User: The target is a resolvase/invertase-type recombinase catalytic domain-containing protein.

Target sequence: MVSGEVSSGQGSGRRPLRVAIAARVSTKEKEQDPETQLRPLREHVARQENAELIGEFVDRASADDLRGRREWRRLLELAQARQVDLIVVWRLDRAFRSVLDGAQTLKQLRAWGCGLRSLQEPWIDTTTPFGEALFYITVAWAQQG

Starting minibinder: MSPEEKALRDFERKVMEKFGGYLEKLKNGEMTEEEFEEFFKEASEFMEENYEFLKKNYKKFLQ

Predicted structure:
């Protein structure tokens, strides 16, 4: 069955989109409950027709703490193995620490046939030039402010 | 085409005209420090002016 490089939104693809959700909470806050991010993320995936939630990837680390972001790294490895079609995060600052980090990761995900969506920045759609432009502009804005 | 659709199409064109060059260089690793500073400034000004418009209208950009 050919569904066009895992882009299942374009046709009558029969296999479900394999969706992963990712969350990150800071270790410096007194207590942060990742369920605040995960609950709406689960609901988002559940409402999407022809989608399967394949995993939840949660880190308790700052965005800069690459060693502490073990689950994010595991998720990217699964995407590299072509086992993930879409990653959904609550907000871009849960995933990326900078514009350069975002650009590098997005280039990798595209090569691996994996999309990226953010619930709090829904104008981002990395499958179009316009949506990709809004991604970089949004991350640059967040990095400055 | 409705006036709303035309406005959204015009918005999309303006974004690509204003930022397309920066984005090409960013993806190719060709941005200078001066270009990064310009991009950050322009991106911040753009988002400050357009955040509410984007939040209100994003579904119309997503076919």
């Amino acid at each position: 069955m050919v569904s066009g490089e895992v882009s299942s939104g374009q046709g009558s693809g029969r296999r479900p989109l394999r969706v992963a959700i990712a969350a990150r909470v800071s270790t410096k806050e007194k207590e942060q409950d990742p369920e605040t991010q995960l609950r709406p993320l689960r609901e988002h995936v559940a409402r999407q027709e022809n989608a399967e939630l394949i995993g939840e990837f949660v880190d308790r680390a700052s965005a800069d703490d690459l060693r502490g972001r073990r689950e994010w790294r595991r998720l990217l490895e699964l995407a590299q193995a072509r086992q993930v079609d879409l990653i959904v995060v609550w907000r871009l600052d849960r995933a990326f620490r900078s514009v350069l980090d975002g650009a590098q990761t997005l280039k990798q995900l595209r090569a691996w046939g994996c999309g990226l969506r953010s619930l709090q920045e829904p104008w981002i759609d990395t499958t179009t030039p316009f949506g990709e432009a809004l991604f970089y502009i949004t991350v640059a804005w967040a990095q400055q402010g | 085409m409705s006036p709303e659709e035309k406005a959204l199409r015009d918005f999309e064109r303006k974004v690509m005209e204003k930022f397309g060059g920066y984005l090409e260089k960013l993806k190719n690793g060709e941005m200078t420090e001066e270009e990064f500073e310009e991009f950050f400034k322009e991106a911040s000004e753009f988002m400050e002016e357009n955040y509410e418009f984007l939040k209100k209208n994003y579904k119309k950009f997503l076919q």

Expert: Every structure and outcome here is predicted, and none comes from a measurement.

User: In binder helix 2, L54 rests against target W123 and L134. Predict the consequence of L54H for target engagement.

Expert: Probably far weaker engagement, so the starting sequence remains the baseline. No reliable bound arrangement emerges. A polar ring is likely a poor substitute for leucine against these two hydrophobic residues.

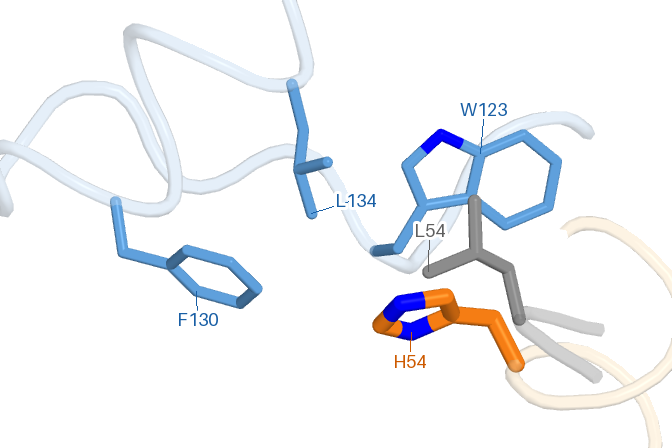
L54H is overlaid on the baseline pose, with the old side chain gray, the new one orange and target W123, F130 and L134 blue. Here and below, any dashes link polar atoms that lie close in one sampled model; the text goes by what most predictions agree on, which may be fewer bonds.

User: Also in helix 2, F36 touches target L100, F46 grazes I137, and E48 lies against W141 and hydrogen-bonds to it. How would binding shift with F36Q/F46H/E48R?

Expert: It would likely weaken, and the baseline stays. Binder Q36 has no lasting contact, H46 still grazes target I137, and R48 only brushes W141, although binder S44 gains a hydrogen bond to target Q144. The lost contacts at 36 and 48 may both matter.

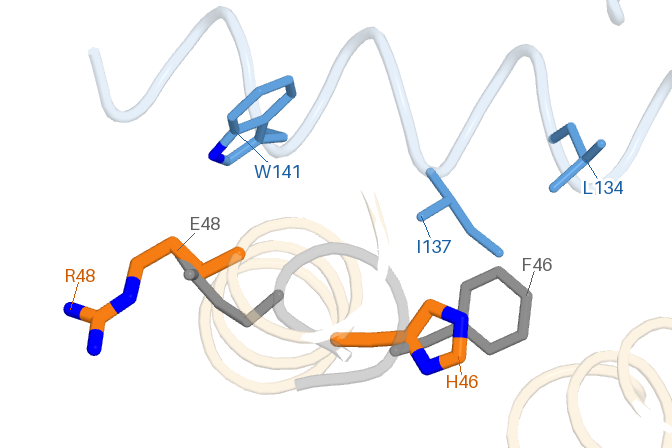
E48R and F46H are shown with target L134, I137 and W141.

User: M16 in binder helix 1 touches target P129 and F130. In helix 2, F40 meets target V99, A140, Q143 and Q144, while Y58 meets P122 and W123. Does M16Y/F40E/Y58G bind less or more avidly than the baseline?

Expert: More avidly, by prediction, and it becomes the baseline. Y16 keeps target F130, E40 keeps V99 and A140, and G58 hardly reaches its old partners. Binder F36 adds target V99 and S44 adds W141 and Q144, while L54 loses L134. Helix 2 may settle differently without two bulky rings, but no single swap can take the credit.

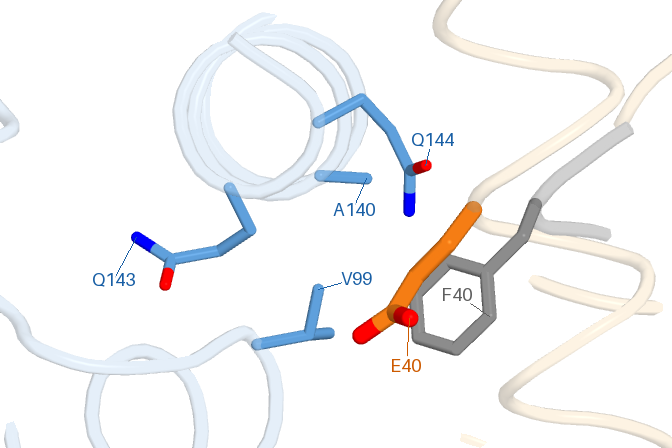
F40E is shown with target V99, A140, Q143 and Q144.

User: L26 in binder helix 1 touches target Y136, and M47 in helix 2 touches W123, I137 and W141. Would L26A/M47L lose grip on the target?

Expert: Yes, its predicted grip loosens, so neither swap is kept. A26 still meets target Y136, and L47 trades W123 for T138. Binder E40 gains a hydrogen bond to the target backbone at V99, but F39 loses A140 and S44 loses W141. The shorter side chains may fill the interface less well.

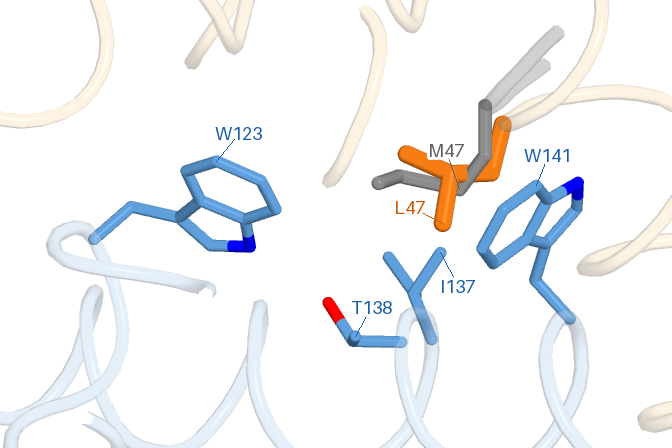
M47L is shown with target W123, I137, T138 and W141.

User: Binder F36 now sits against target V99 and L100. Does F36L cost us anything in binding?

Expert: No, it gains predicted binding and joins the baseline. L36 touches the same two residues, so the contacts alone do not explain the gain. Leucine may fit this aliphatic patch more comfortably than a broad ring.

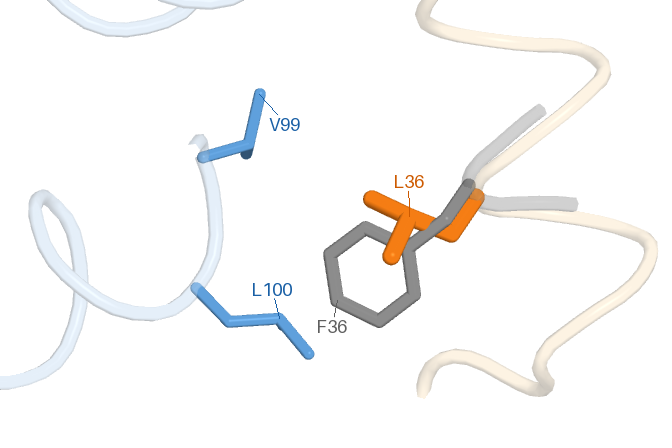
F36L is shown with target V99 and L100.

User: Binder L54 currently leans on target W123. Predict the consequence of L54W for engagement.

Expert: Probably much weaker engagement, so leucine stays. W54 reaches target W123 and L134, binder Y16 hydrogen-bonds to the backbone of target P129, and binder L62 meets P122. However, binder Y51 loses target W123, which suggests that the large ring disturbs neighboring packing.

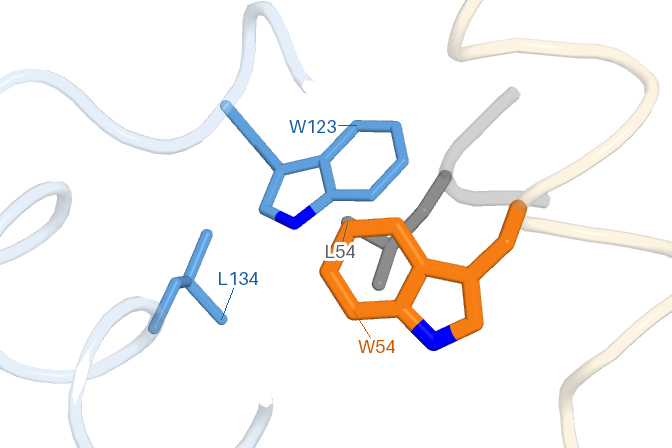
L54W is shown with target W123 and L134.

User: V15 in binder helix 1 touches target F130. How would binding shift with V15L?

Expert: It would likely weaken, and valine stays. L15 reaches target L134 and I137 as well as F130, and binder L54 regains L134. Binder Y16 adds target A133 but loses a hydrogen bond to the F130 backbone. Extra bulk may nudge the helix out of position even as it adds contacts.

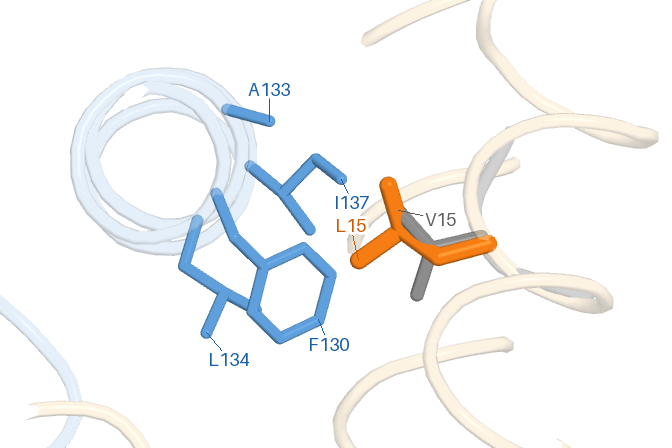
V15L is shown with target F130, A133, L134 and I137.

User: Binder V15 meets target F130, L23 in the same helix meets A133 and Y136, and E48 now only brushes W141. Does V15F/L23M/E48R bind less or more avidly than the baseline?

Expert: Less avidly in the predictions, so it is set aside. F15 spreads over target F130, A133, L134 and I137, while M23 and R48 keep the old contacts. Binder F46 settles against target I137, and Y16 again gains A133 while losing its bond to the F130 backbone. This echo of V15L suggests crowding at 15, though the other swaps may contribute.

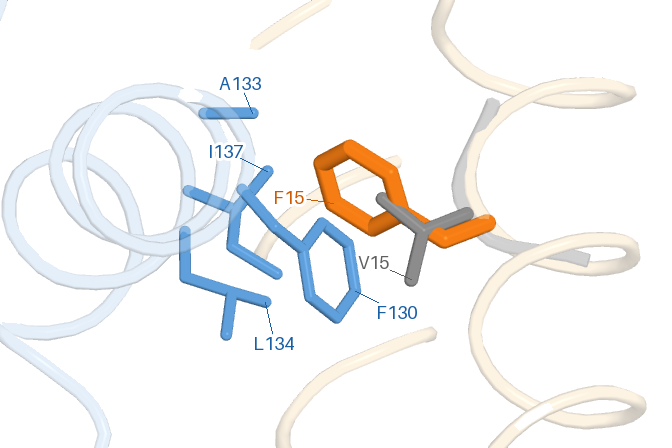
V15F is shown with target F130, A133, L134 and I137.

User: Back to binder L54, beside target W123. If the L54F design were made, would it lose grip?

Expert: Yes, its modelled grip loosens greatly, and the baseline stands. F54 touches target W123 and L134, but binder Y51 loses W123, just as with tryptophan. Taken with histidine, this suggests that the site suits a branched aliphatic side chain much better than a flat ring.

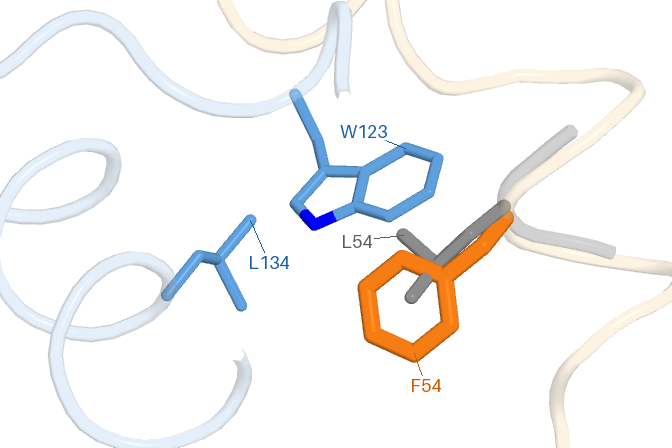
L54F is shown with target W123 and L134.

User: In binder helix 2, F39 contacts target V99, Y136, I137 and A140. Its neighbor E40 touches V99 and A140 and hydrogen-bonds to Q143. Does F39M/E40L cost us any binding?

Expert: No real cost; predicted binding holds, and the baseline is unchanged. M39 keeps only target Y136, while L40 lies against A140, Q143 and Q144. Binder A43 gains target A140 and S44 loses W141. The gains and losses may roughly cancel.

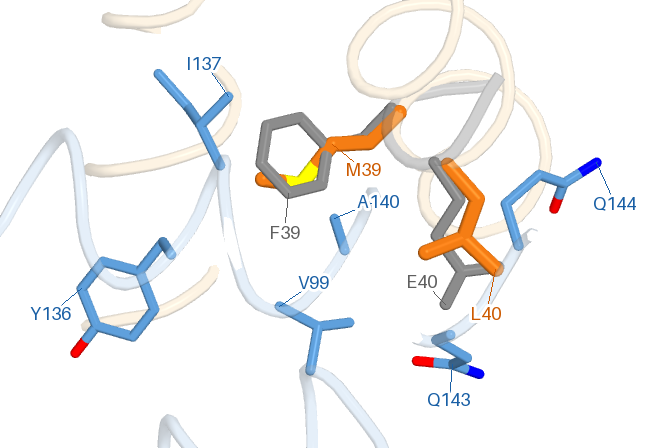
E40L and F39M are shown with target V99, Y136, I137, A140, Q143 and Q144.

User: Binder L23 touches target A133 and Y136, and F61, near the end of helix 2, touches F130. Predict the consequence of L23I/F61L for engagement.

Expert: Probably stronger engagement, and both swaps enter the baseline. I23 and L61 keep the same partners. Binder K27 gains target Y136 but approaches the like-charged R110. Binder Y16 loses its backbone hydrogen bond, and E40 and S44 lose target A140 and W141, respectively. These contacts do not readily explain the gain; either swap might improve the fit.

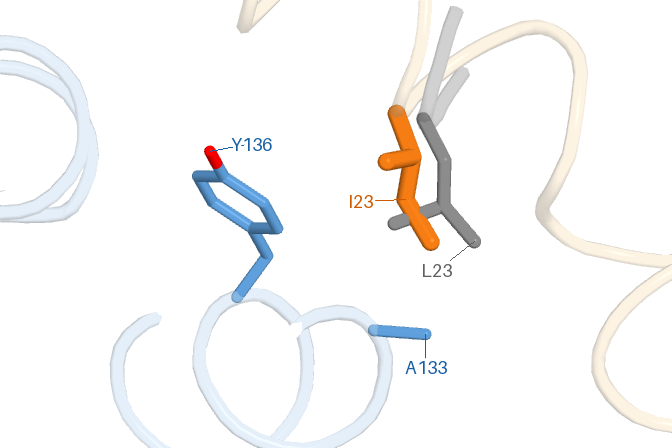
L23I is shown with target A133 and Y136.

User: Binder V15 now meets target F130 and L134, L36 meets V99 and L100, and N50 in helix 2 has no lasting target contact. How would binding shift with V15R/L36F/N50H?

Expert: It would likely weaken sharply, so nothing is kept. The prediction gives no dependable complex. A long, charged arginine in a hydrophobic patch is a plausible cause, and L36F undoes an earlier gain, but the effects cannot be separated.

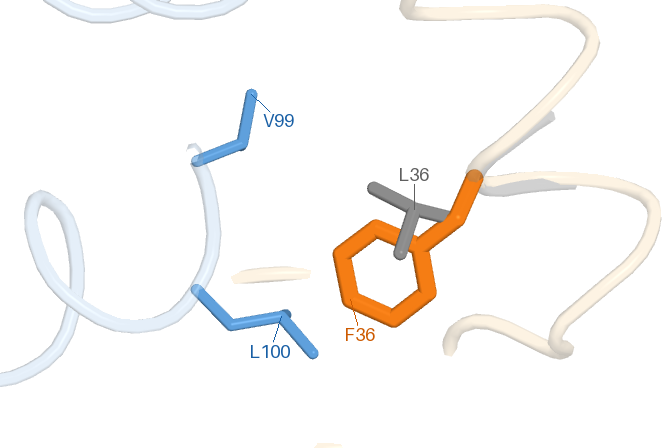
L36F is overlaid on the baseline pose beside target V99 and L100.

User: Binder E40 now hydrogen-bonds to target Q143 and Q144 and rests on the latter. One turn along, A43 touches target I137. Does E40F/A43T bind less or more avidly?

Expert: About equally avidly, as computed, so the baseline stays. F40 covers target V99, A140, Q143 and Q144, and T43 meets I137 and A140. Binder Y16 regains its backbone hydrogen bond, but L36 and F39 lose target V99, and F39 also loses I137. New packing may offset the lost interactions.

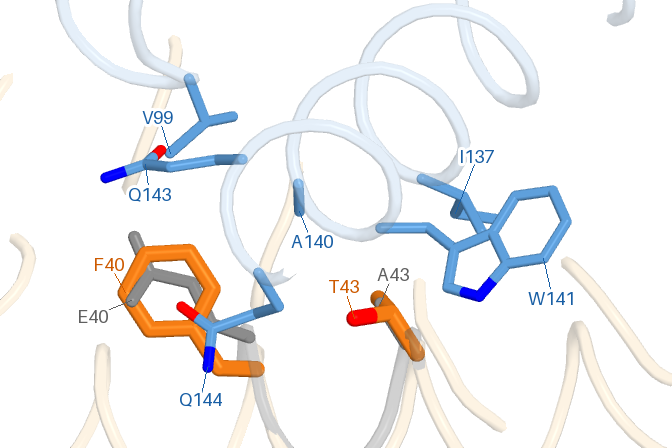
E40F and A43T are shown with target V99, I137, A140, W141, Q143 and Q144.

User: In binder helix 1, E12 touches target F130, while F19 shares target I137 with binder A43. Would E12D/F19I/A43Y lose grip?

Expert: Yes, its grip is expected to loosen severely, and the design is dropped. With no trustworthy bound structure, the cause is uncertain. Tyrosine may be too large for alanine's space, and the smaller residues at 12 and 19 may remove useful packing.

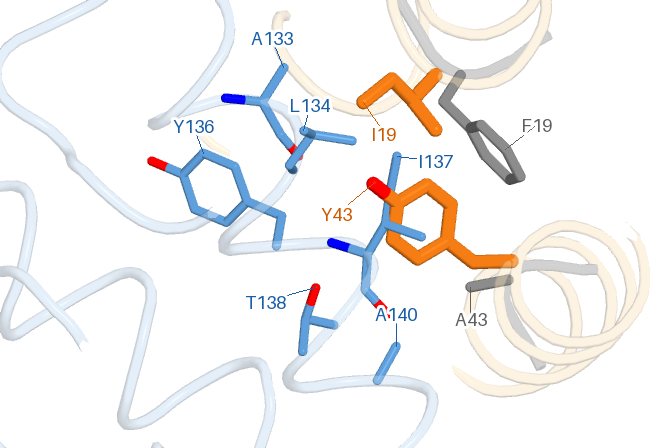
A43Y and F19I are overlaid on the baseline pose near target A133, Y136, I137 and A140.

User: Binder F39 contacts target V99, Y136, I137 and A140, L54 contacts W123 and L134, and L61 contacts F130. Does F39M/L54F/L61I cost us anything?

Expert: Yes, much of the predicted binding is lost, so the baseline holds. M39 retains only target Y136 and A140, while F54 and I61 keep their partners. Binder K27 loses target Y136, and E40 loses its hydrogen bonds to Q143 and Q144. L54F is the leading suspect, given its large effect alone.

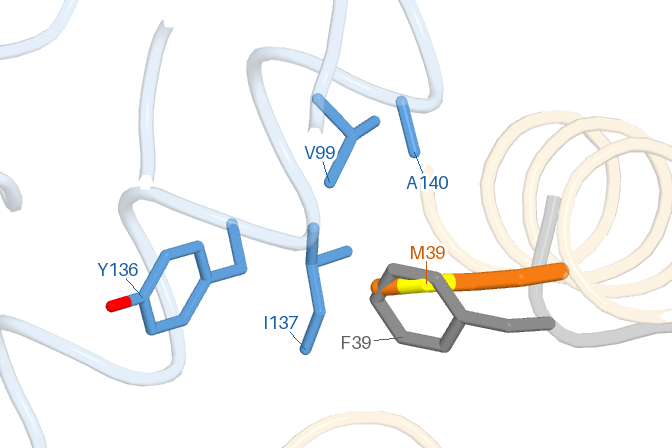
F39M is shown with target V99, Y136, I137 and A140.

User: K55 in binder helix 2 lies against target W123. Predict the consequence of K55M for engagement.

Expert: Probably little change, and lysine stays. M55 touches target P122 as well as W123. Binder S44 regains target W141, and E40 regains A140 but loses its bond to Q143. Either side chain can presumably offer the tryptophan a similar nonpolar surface.

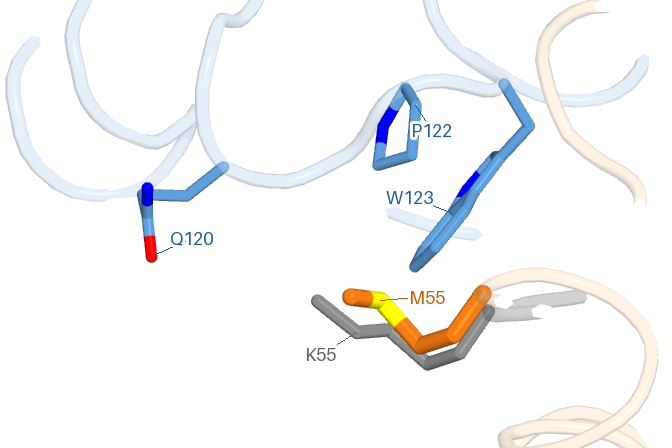
K55M is shown with target Q120, P122 and W123.

User: Which design comes out best overall?

Expert: The baseline carrying M16Y/L23I/F36L/F40E/Y58G/F61L. It is predicted to bind far better than the start, and its interface is modelled with confidence.

Its sequence: MSPEEKALRDFERKVYEKFGGYIEKLKNGEMTEEELEEFEKEASEFMEENYEFLKKNGKKLLQ

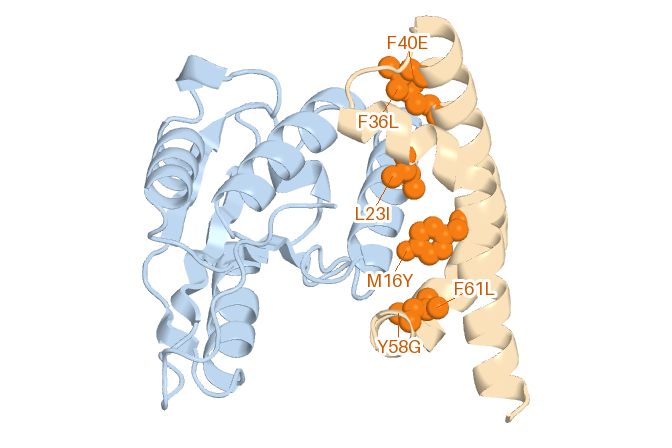
The final complex shows the target in pale blue and the binder in pale orange, with side chains that differ from the start as orange spheres.

User: What does this target want from a binder?

Expert: The predictions favor two helices that cover its hydrophobic surface with closely fitted side chains. Binder F11, E12, V15, Y16 and L61 surround target F130. Binder F19, I23, L26, F39 and A43 together cover target A133, Y136 and I137, while binder M47, Y51 and L54 gather around target W123, reaching W141 and L134.

The clearest preferences come from single swaps: leucine over a ring at 54, leucine over phenylalanine at 36 against target V99 and L100, and valine over leucine at 15. Binder Y16, I23, E40, G58 and L61 are supported only in combination. Position 40 appears to accept either hydrogen bonding or hydrophobic packing beside target Q143 and Q144, and position 55 takes lysine or methionine.

The predictions argue against rings at 54 and extra bulk at 15. More tentatively, they disfavor charge at 15, a polar residue at 36, a large ring at 43, and shortening 26 and 47 together. Fit appears to matter more than reach, since several larger side chains touch more of the target yet lower predicted binding.